# Reading a nanobody interface with the ribonuclease P protein

A tyrosine sits among histidine, glutamate and lysine side chains on a helix of the ribonuclease P protein component from Rickettsia peacockii. That helix and its neighbouring loops are the target of the nanobody studied here. All structures and binding effects below come from computation, not measurement.

Target sequence: MSITSLKNQKEFELINKLGKKLHERYFILVIATKLPKIFLESKYNTFLGIKVSRKLSKKAVVRNKIKRRIRHLIRIIVSDSSFKAIKFAMIIIPRKGFEEINFSHLNYELSKVILRNM

Starting nanobody: EVQLVESGGRLVRTGGSLRLSCAASGFTVSTYDMGWFRQAPGKEREVVAAILPIKGYTWHADSVKGRFTISRDNAKNTVYLQMNSLKPEDTAVYYCAAAREDVTSYEDFEYWGQGTQVTVSS

Numbering runs sequentially along each chain. Each round mutates the baseline, the best design so far, and its mutations are discarded unless stated otherwise. Mutated residues belong to the binder, and the partners they contact belong to the target.

## CDR3 and CDR2 along the helix

Round 1. In CDR3, E101 rests on target R116 and hydrogen-bonds to it through the backbone, while F109 lies against Y108. Do E101→Q and F109→V improve complementarity?

Prediction: No, modelled binding worsens greatly. No reliable pose emerges. Lost aromatic packing is a plausible cause, but the two mutations cannot be separated.

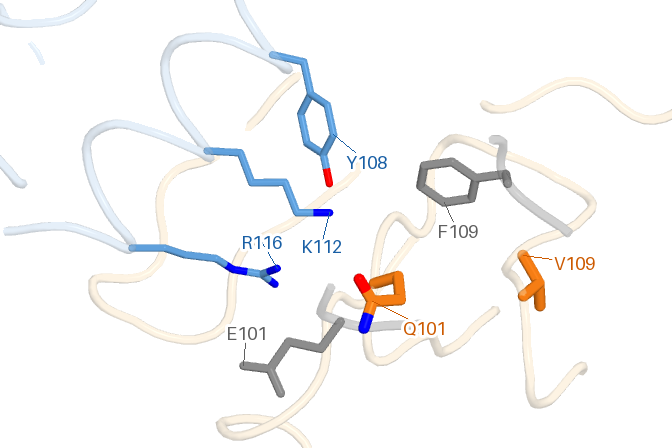
E101→Q and F109→V near target Y108, K112 and R116, with old side chains gray, new ones orange and target residues blue. Here and below, any dashes link polar atoms that lie close in one sampled model; the text goes by what most predictions agree on, which may be fewer bonds.

Round 2. L52 in CDR2 leans on target K112. Is the L52→D version a better binder than the baseline?

Prediction: No, it is expected to be poorer. D52 forms a salt bridge with R116, but binder E101 and T104 lose packing on R116 and E24, respectively. The charge pair apparently cannot replace leucine's nonpolar surface.

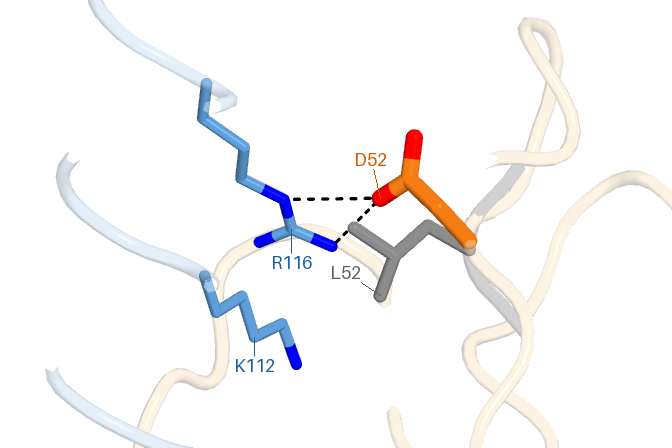
L52→D with target K112 and R116.

Round 3. Y106 in CDR3 touches target H105 and E109, hydrogen-bonding to H105 and, through the backbone, to E109. Where does Y106→L belong: stronger binder, weaker binder or no change?

Prediction: Stronger in the model, and L106 enters the baseline. Leucine gives up the H105 hydrogen bond but keeps that packing and the E109 backbone bond. Both it and binder L52 now reach Y108, so better cover of this ring may explain the gain.

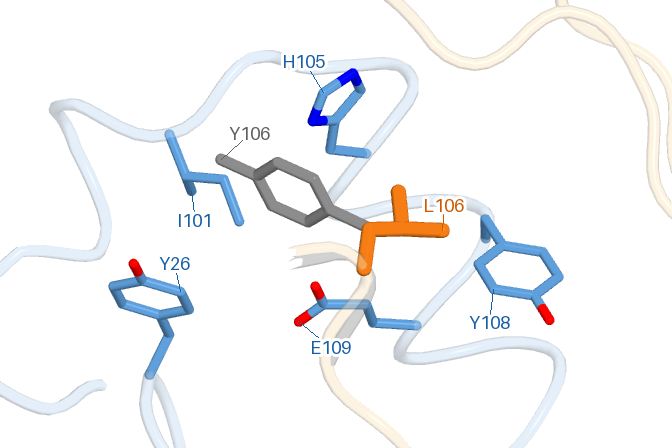
Y106→L with target H105, Y108 and E109.

Round 4. L106 sits against target H105 and Y108, while binder E107 pairs with R25 and hydrogen-bonds to Y26. Are L106→F and E107→Y worth making?

Prediction: Probably not; binding is predicted to fall steeply. F106 keeps the packing, and Y107 meets Y26, I101 and H105. The E109 backbone bond and the salt bridge from position 107 disappear, perhaps because the adjacent rings displace the loop.

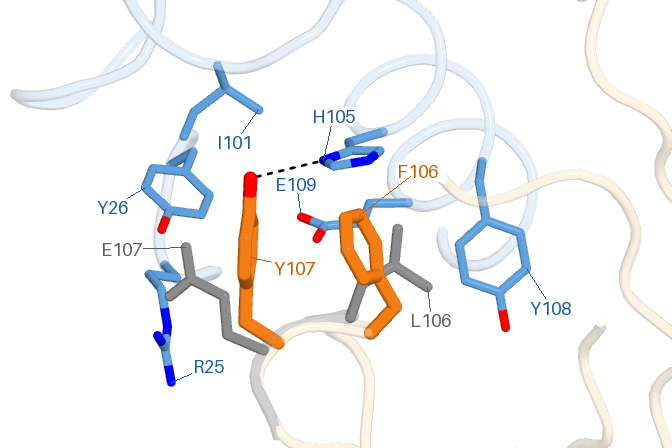
L106→F and E107→Y with target R25, Y26, H105 and Y108.

## The nonpolar patch and nearby basic residues

Round 5. In CDR2, G56 has no lasting contact and Y57 covers target S82, F83 and L115. In CDR3, V103 makes a backbone hydrogen bond to K112. Do G56→D, Y57→R and V103→E improve the fit?

Prediction: No, computed binding is far worse. D56 stays free, E103 makes backbone bonds to K112 and R116, and R57 holds only L115. Uncovering S82 and F83 may contribute, though no mutation is isolated.

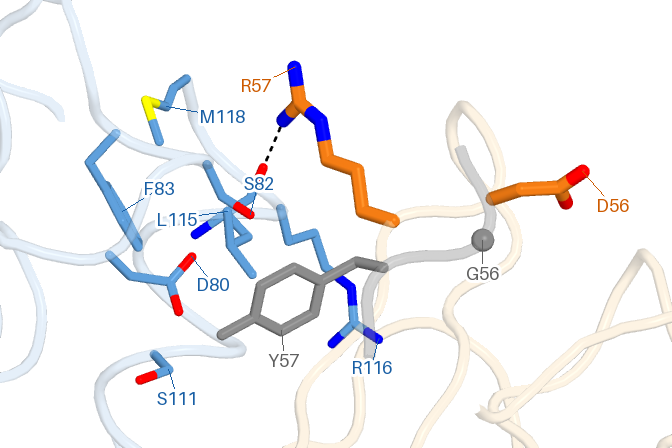
Y57→R and G56→D with target S82, F83 and L115.

Round 6. D33 in CDR1 forms a salt bridge with target K112, which binder R100 only grazes, and Y57 covers the F83 patch. Does a version with D33→E, Y57→K and R100→Q beat the baseline?

Prediction: No, it is predicted to be much poorer. The model finds no dependable pose, so contacts cannot apportion the loss.

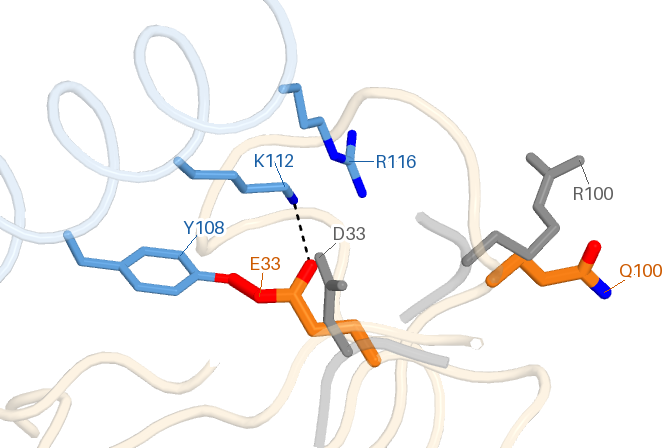
D33→E and R100→Q with target Y108, K112 and R116.

Round 7. Y57→Q alone replaces the ring lying on target S82, F83 and L115. Stronger, weaker or unchanged?

Prediction: Much weaker, as modelled. Q57 merely brushes L115, and binder I54 loses its hold there too. This largely nonpolar patch seems to need a broad ring, for which a flexible amide is a poor substitute.

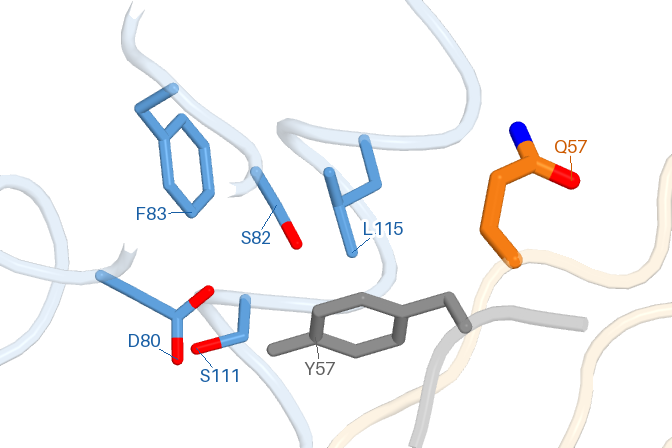
Y57→Q with target S82, F83 and L115.

## Around the loop from E24 to Y26

Round 8. V103 has its backbone bond to target K112, and E107 engages R25 and Y26. Are V103→T and E107→R worthwhile?

Prediction: Probably, yes. A gain in binding is predicted, and both are kept. T103 adds a hydrogen bond to K112. R107 lies against R25 despite their like charges, and binder D108 loses its salt bridge there. The new bond and packing may outweigh those costs, but neither mutation can be credited alone.

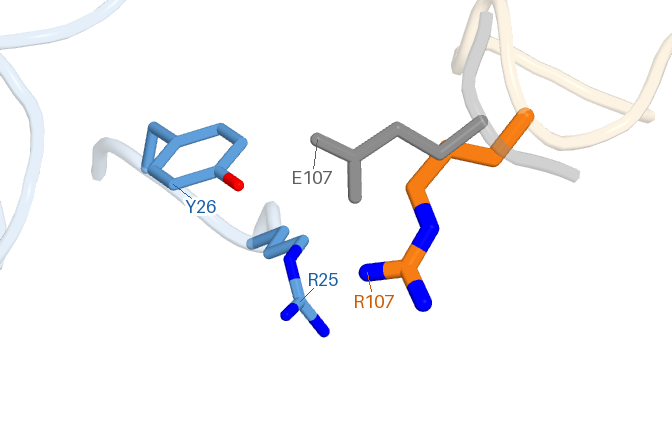
E107→R with target R25 and Y26.

Round 9. Y57 covers the F83 patch, T58 skims target D80, and R107 rests on R25. Do Y57→F, T58→R and R107→E improve complementarity?

Prediction: No, modelled binding worsens. F57 keeps the patch, R58 finds no stable partner, and E107 restores its R25 salt bridge. These contacts do not explain the decline.

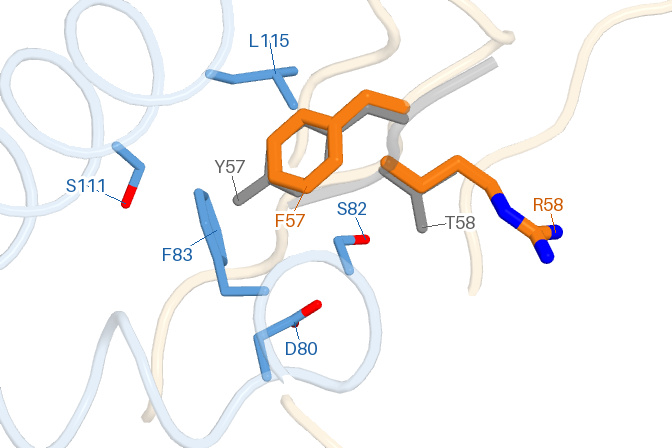
Y57→F and T58→R with target D80, S82, F83 and L115.

Round 10. T104 in CDR3 touches target E24 and V113 and hydrogen-bonds to E24. Does T104→Y make a better binder?

Prediction: No, the two are computed to be about on par, and T104 stays. Tyrosine loses the E24 bond but adds one to N117 and spreads onto K112 and R116, apparently an even trade.

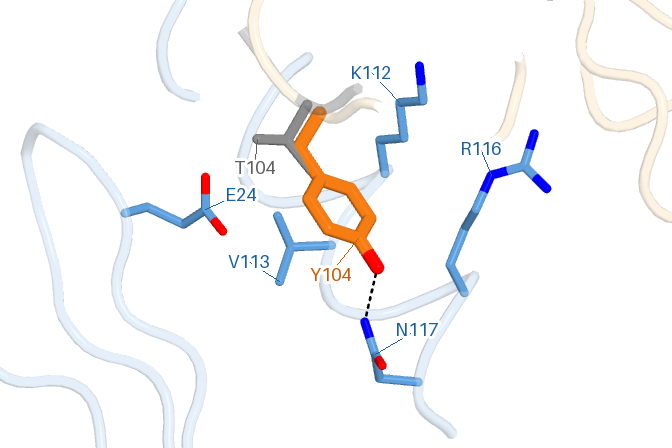
T104→Y with target E24, K112, V113, R116 and N117.

## The surface around H105

Round 11. L106 nestles against target H105, Y108 and E109. Is L106→R stronger, weaker or no different?

Prediction: Far weaker in the model. R106 leaves those partners and ends up near target R95, while binder T103 and T104 lose hydrogen bonds. Lost packing and repulsion between positive charges are likely causes.

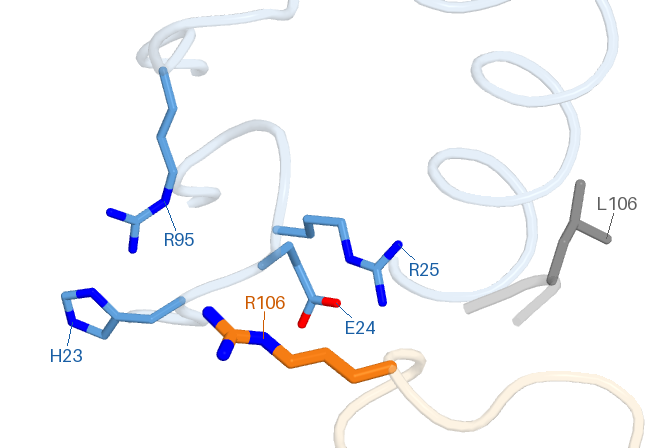
L106→R near target H23, E24, R25 and R95, with the old binder laid onto the new pose.

Round 12. G56 has no regular partner, and L106 contacts target H105, Y108 and E109. Is it worth making G56→D and L106→W?

Prediction: Not for binding; little change is expected, and the baseline stands. D56 remains free. W106 lies on H105 and hydrogen-bonds to it, which may offset the loss of leucine's other contacts.

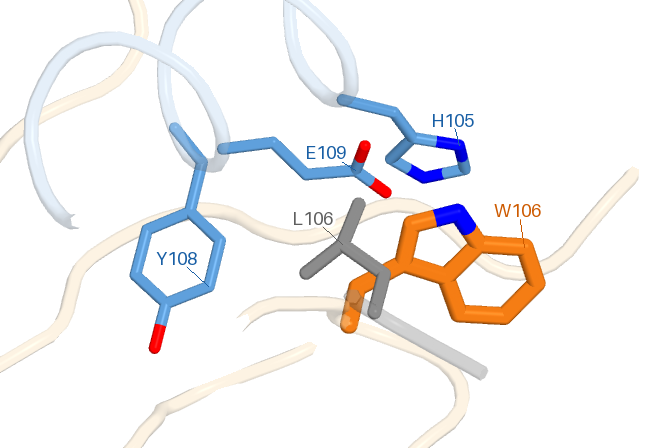
L106→W with target H105, Y108 and E109.

Round 13. Y57 lies on the F83 patch and L106 on the helix around target H105. Do Y57→F and L106→R improve the fit?

Prediction: No, predicted binding drops sharply, and the pose shifts. F57 loses F83, R106 moves close to the positive R25 and R95, and binder D33 loses its K112 salt bridge. Round 11 suggests that the arginine could suffice to cause the drop.

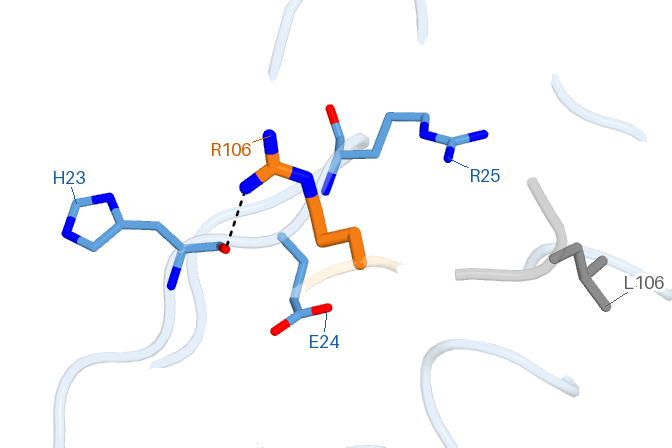
L106→R near target H23, E24 and R25, with the old binder laid onto the new pose.

Round 14. P53 and G56 in CDR2 make no persistent contact, while L106 touches target H105, Y108 and E109. Is the version with P53→V, G56→D and L106→W a better binder?

Prediction: Yes, slightly, as computed, and all three are kept. W106 contacts and hydrogen-bonds to H105, retaining the E109 backbone bond. Only P53→V distinguishes this design from round 12. Since V53, like D56, has no steady partner, it may act through loop shape.

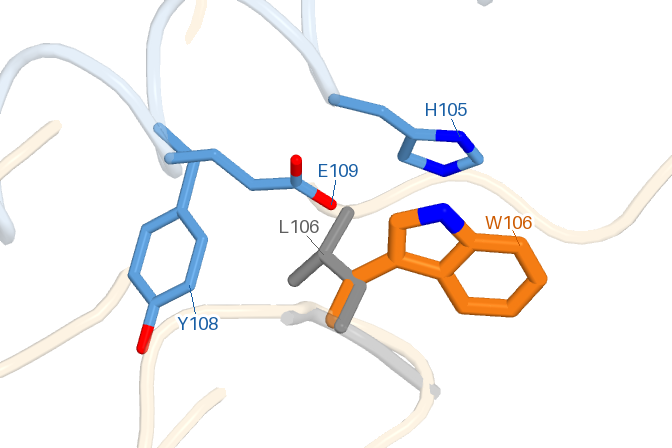
L106→W with target H105, Y108 and E109.

## The flanks of the helix

Round 15. S105 in CDR3 hydrogen-bonds to target E109. Does S105→Y count as stronger, weaker or unchanged?

Prediction: Slightly stronger in the model, so Y105 joins the baseline. It trades that bond for packing against R25 and Y26, while binder framework residues F37 and V47 reach H105 and Y108, respectively. The wider contact probably supplies the small gain.

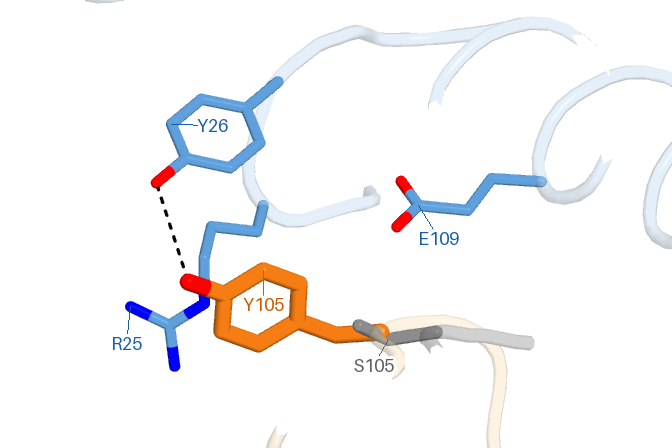
S105→Y with target R25, Y26 and E109.

Round 16. W59 in CDR2 spans target S104, N107 and Y108 and hydrogen-bonds to N107, while R100 hardly reaches K112. Are W59→N and R100→Q worth making?

Prediction: Probably not; a large fall in binding is expected. N59 bonds to S111 and Q100 makes a backbone bond to K112, but the indole's packing is gone. That loss is the likelier cause, although it is not tested alone.

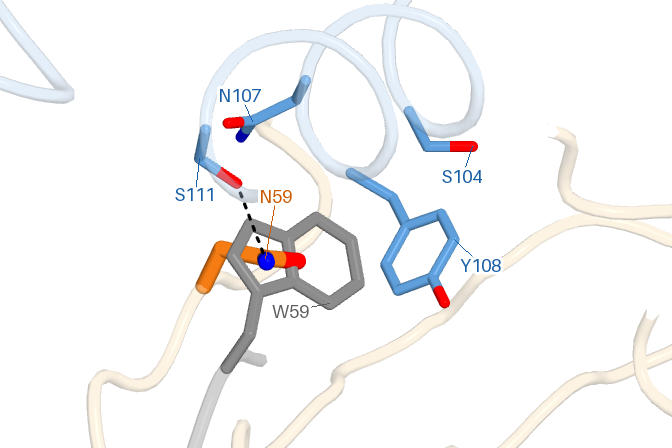
W59→N with target S104, N107, Y108 and S111.

Round 17. T103 now holds target K112 through a backbone hydrogen bond. Does T103→E improve complementarity?

Prediction: No, modelled binding becomes far worse. E103 keeps that bond but forms no salt bridge, and framework contacts with H105 and Y108 rearrange. An unpaired charge at the interface may be costly, though the contacts leave this uncertain.

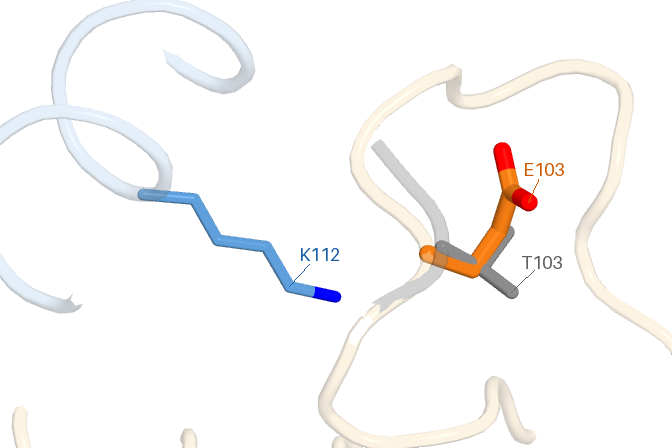
T103→E with target K112.

## The whole interface

The best design comes from round 15 and is predicted to bind far better than the start, with a confidently modelled interface. It carries P53→V, G56→D, V103→T, S105→Y, Y106→W and E107→R.

Final nanobody: EVQLVESGGRLVRTGGSLRLSCAASGFTVSTYDMGWFRQAPGKEREVVAAILVIKDYTWHADSVKGRFTISRDNAKNTVYLQMNSLKPEDTAVYYCAAAREDTTYWRDFEYWGQGTQVTVSS

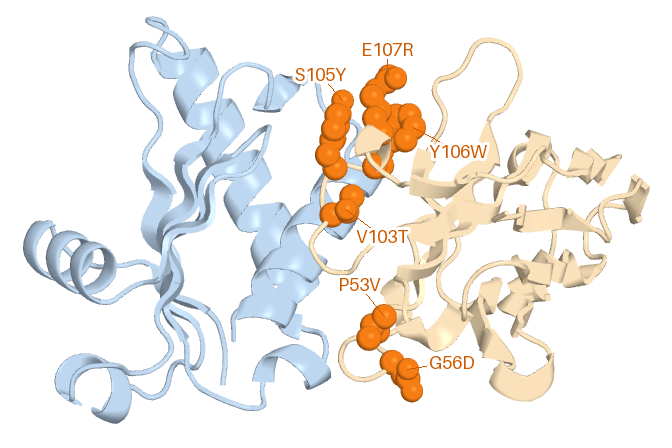
The final complex, with the target pale blue, the binder pale orange and side chains that differ from the start as orange spheres.

The predictions favor broad, largely nonpolar side chains in CDR2: tyrosine at 57 over target F83 and L115, leucine at 52 against Y108 and K112, and probably tryptophan at 59 along the helix. Binder D33 pairs with K112 and F109 covers Y108, though neither is tested alone.

In CDR3, they favor leucine or tryptophan at 106 against target H105, tyrosine at 105 beside R25 and Y26, and threonine at 103 together with arginine at 107. Position 104 accepts threonine or tyrosine. They disfavor arginine at 106, glutamine at 57, aspartate at 52 and glutamate at 103. On this target, a nearby basic residue is not reason enough to add an acid.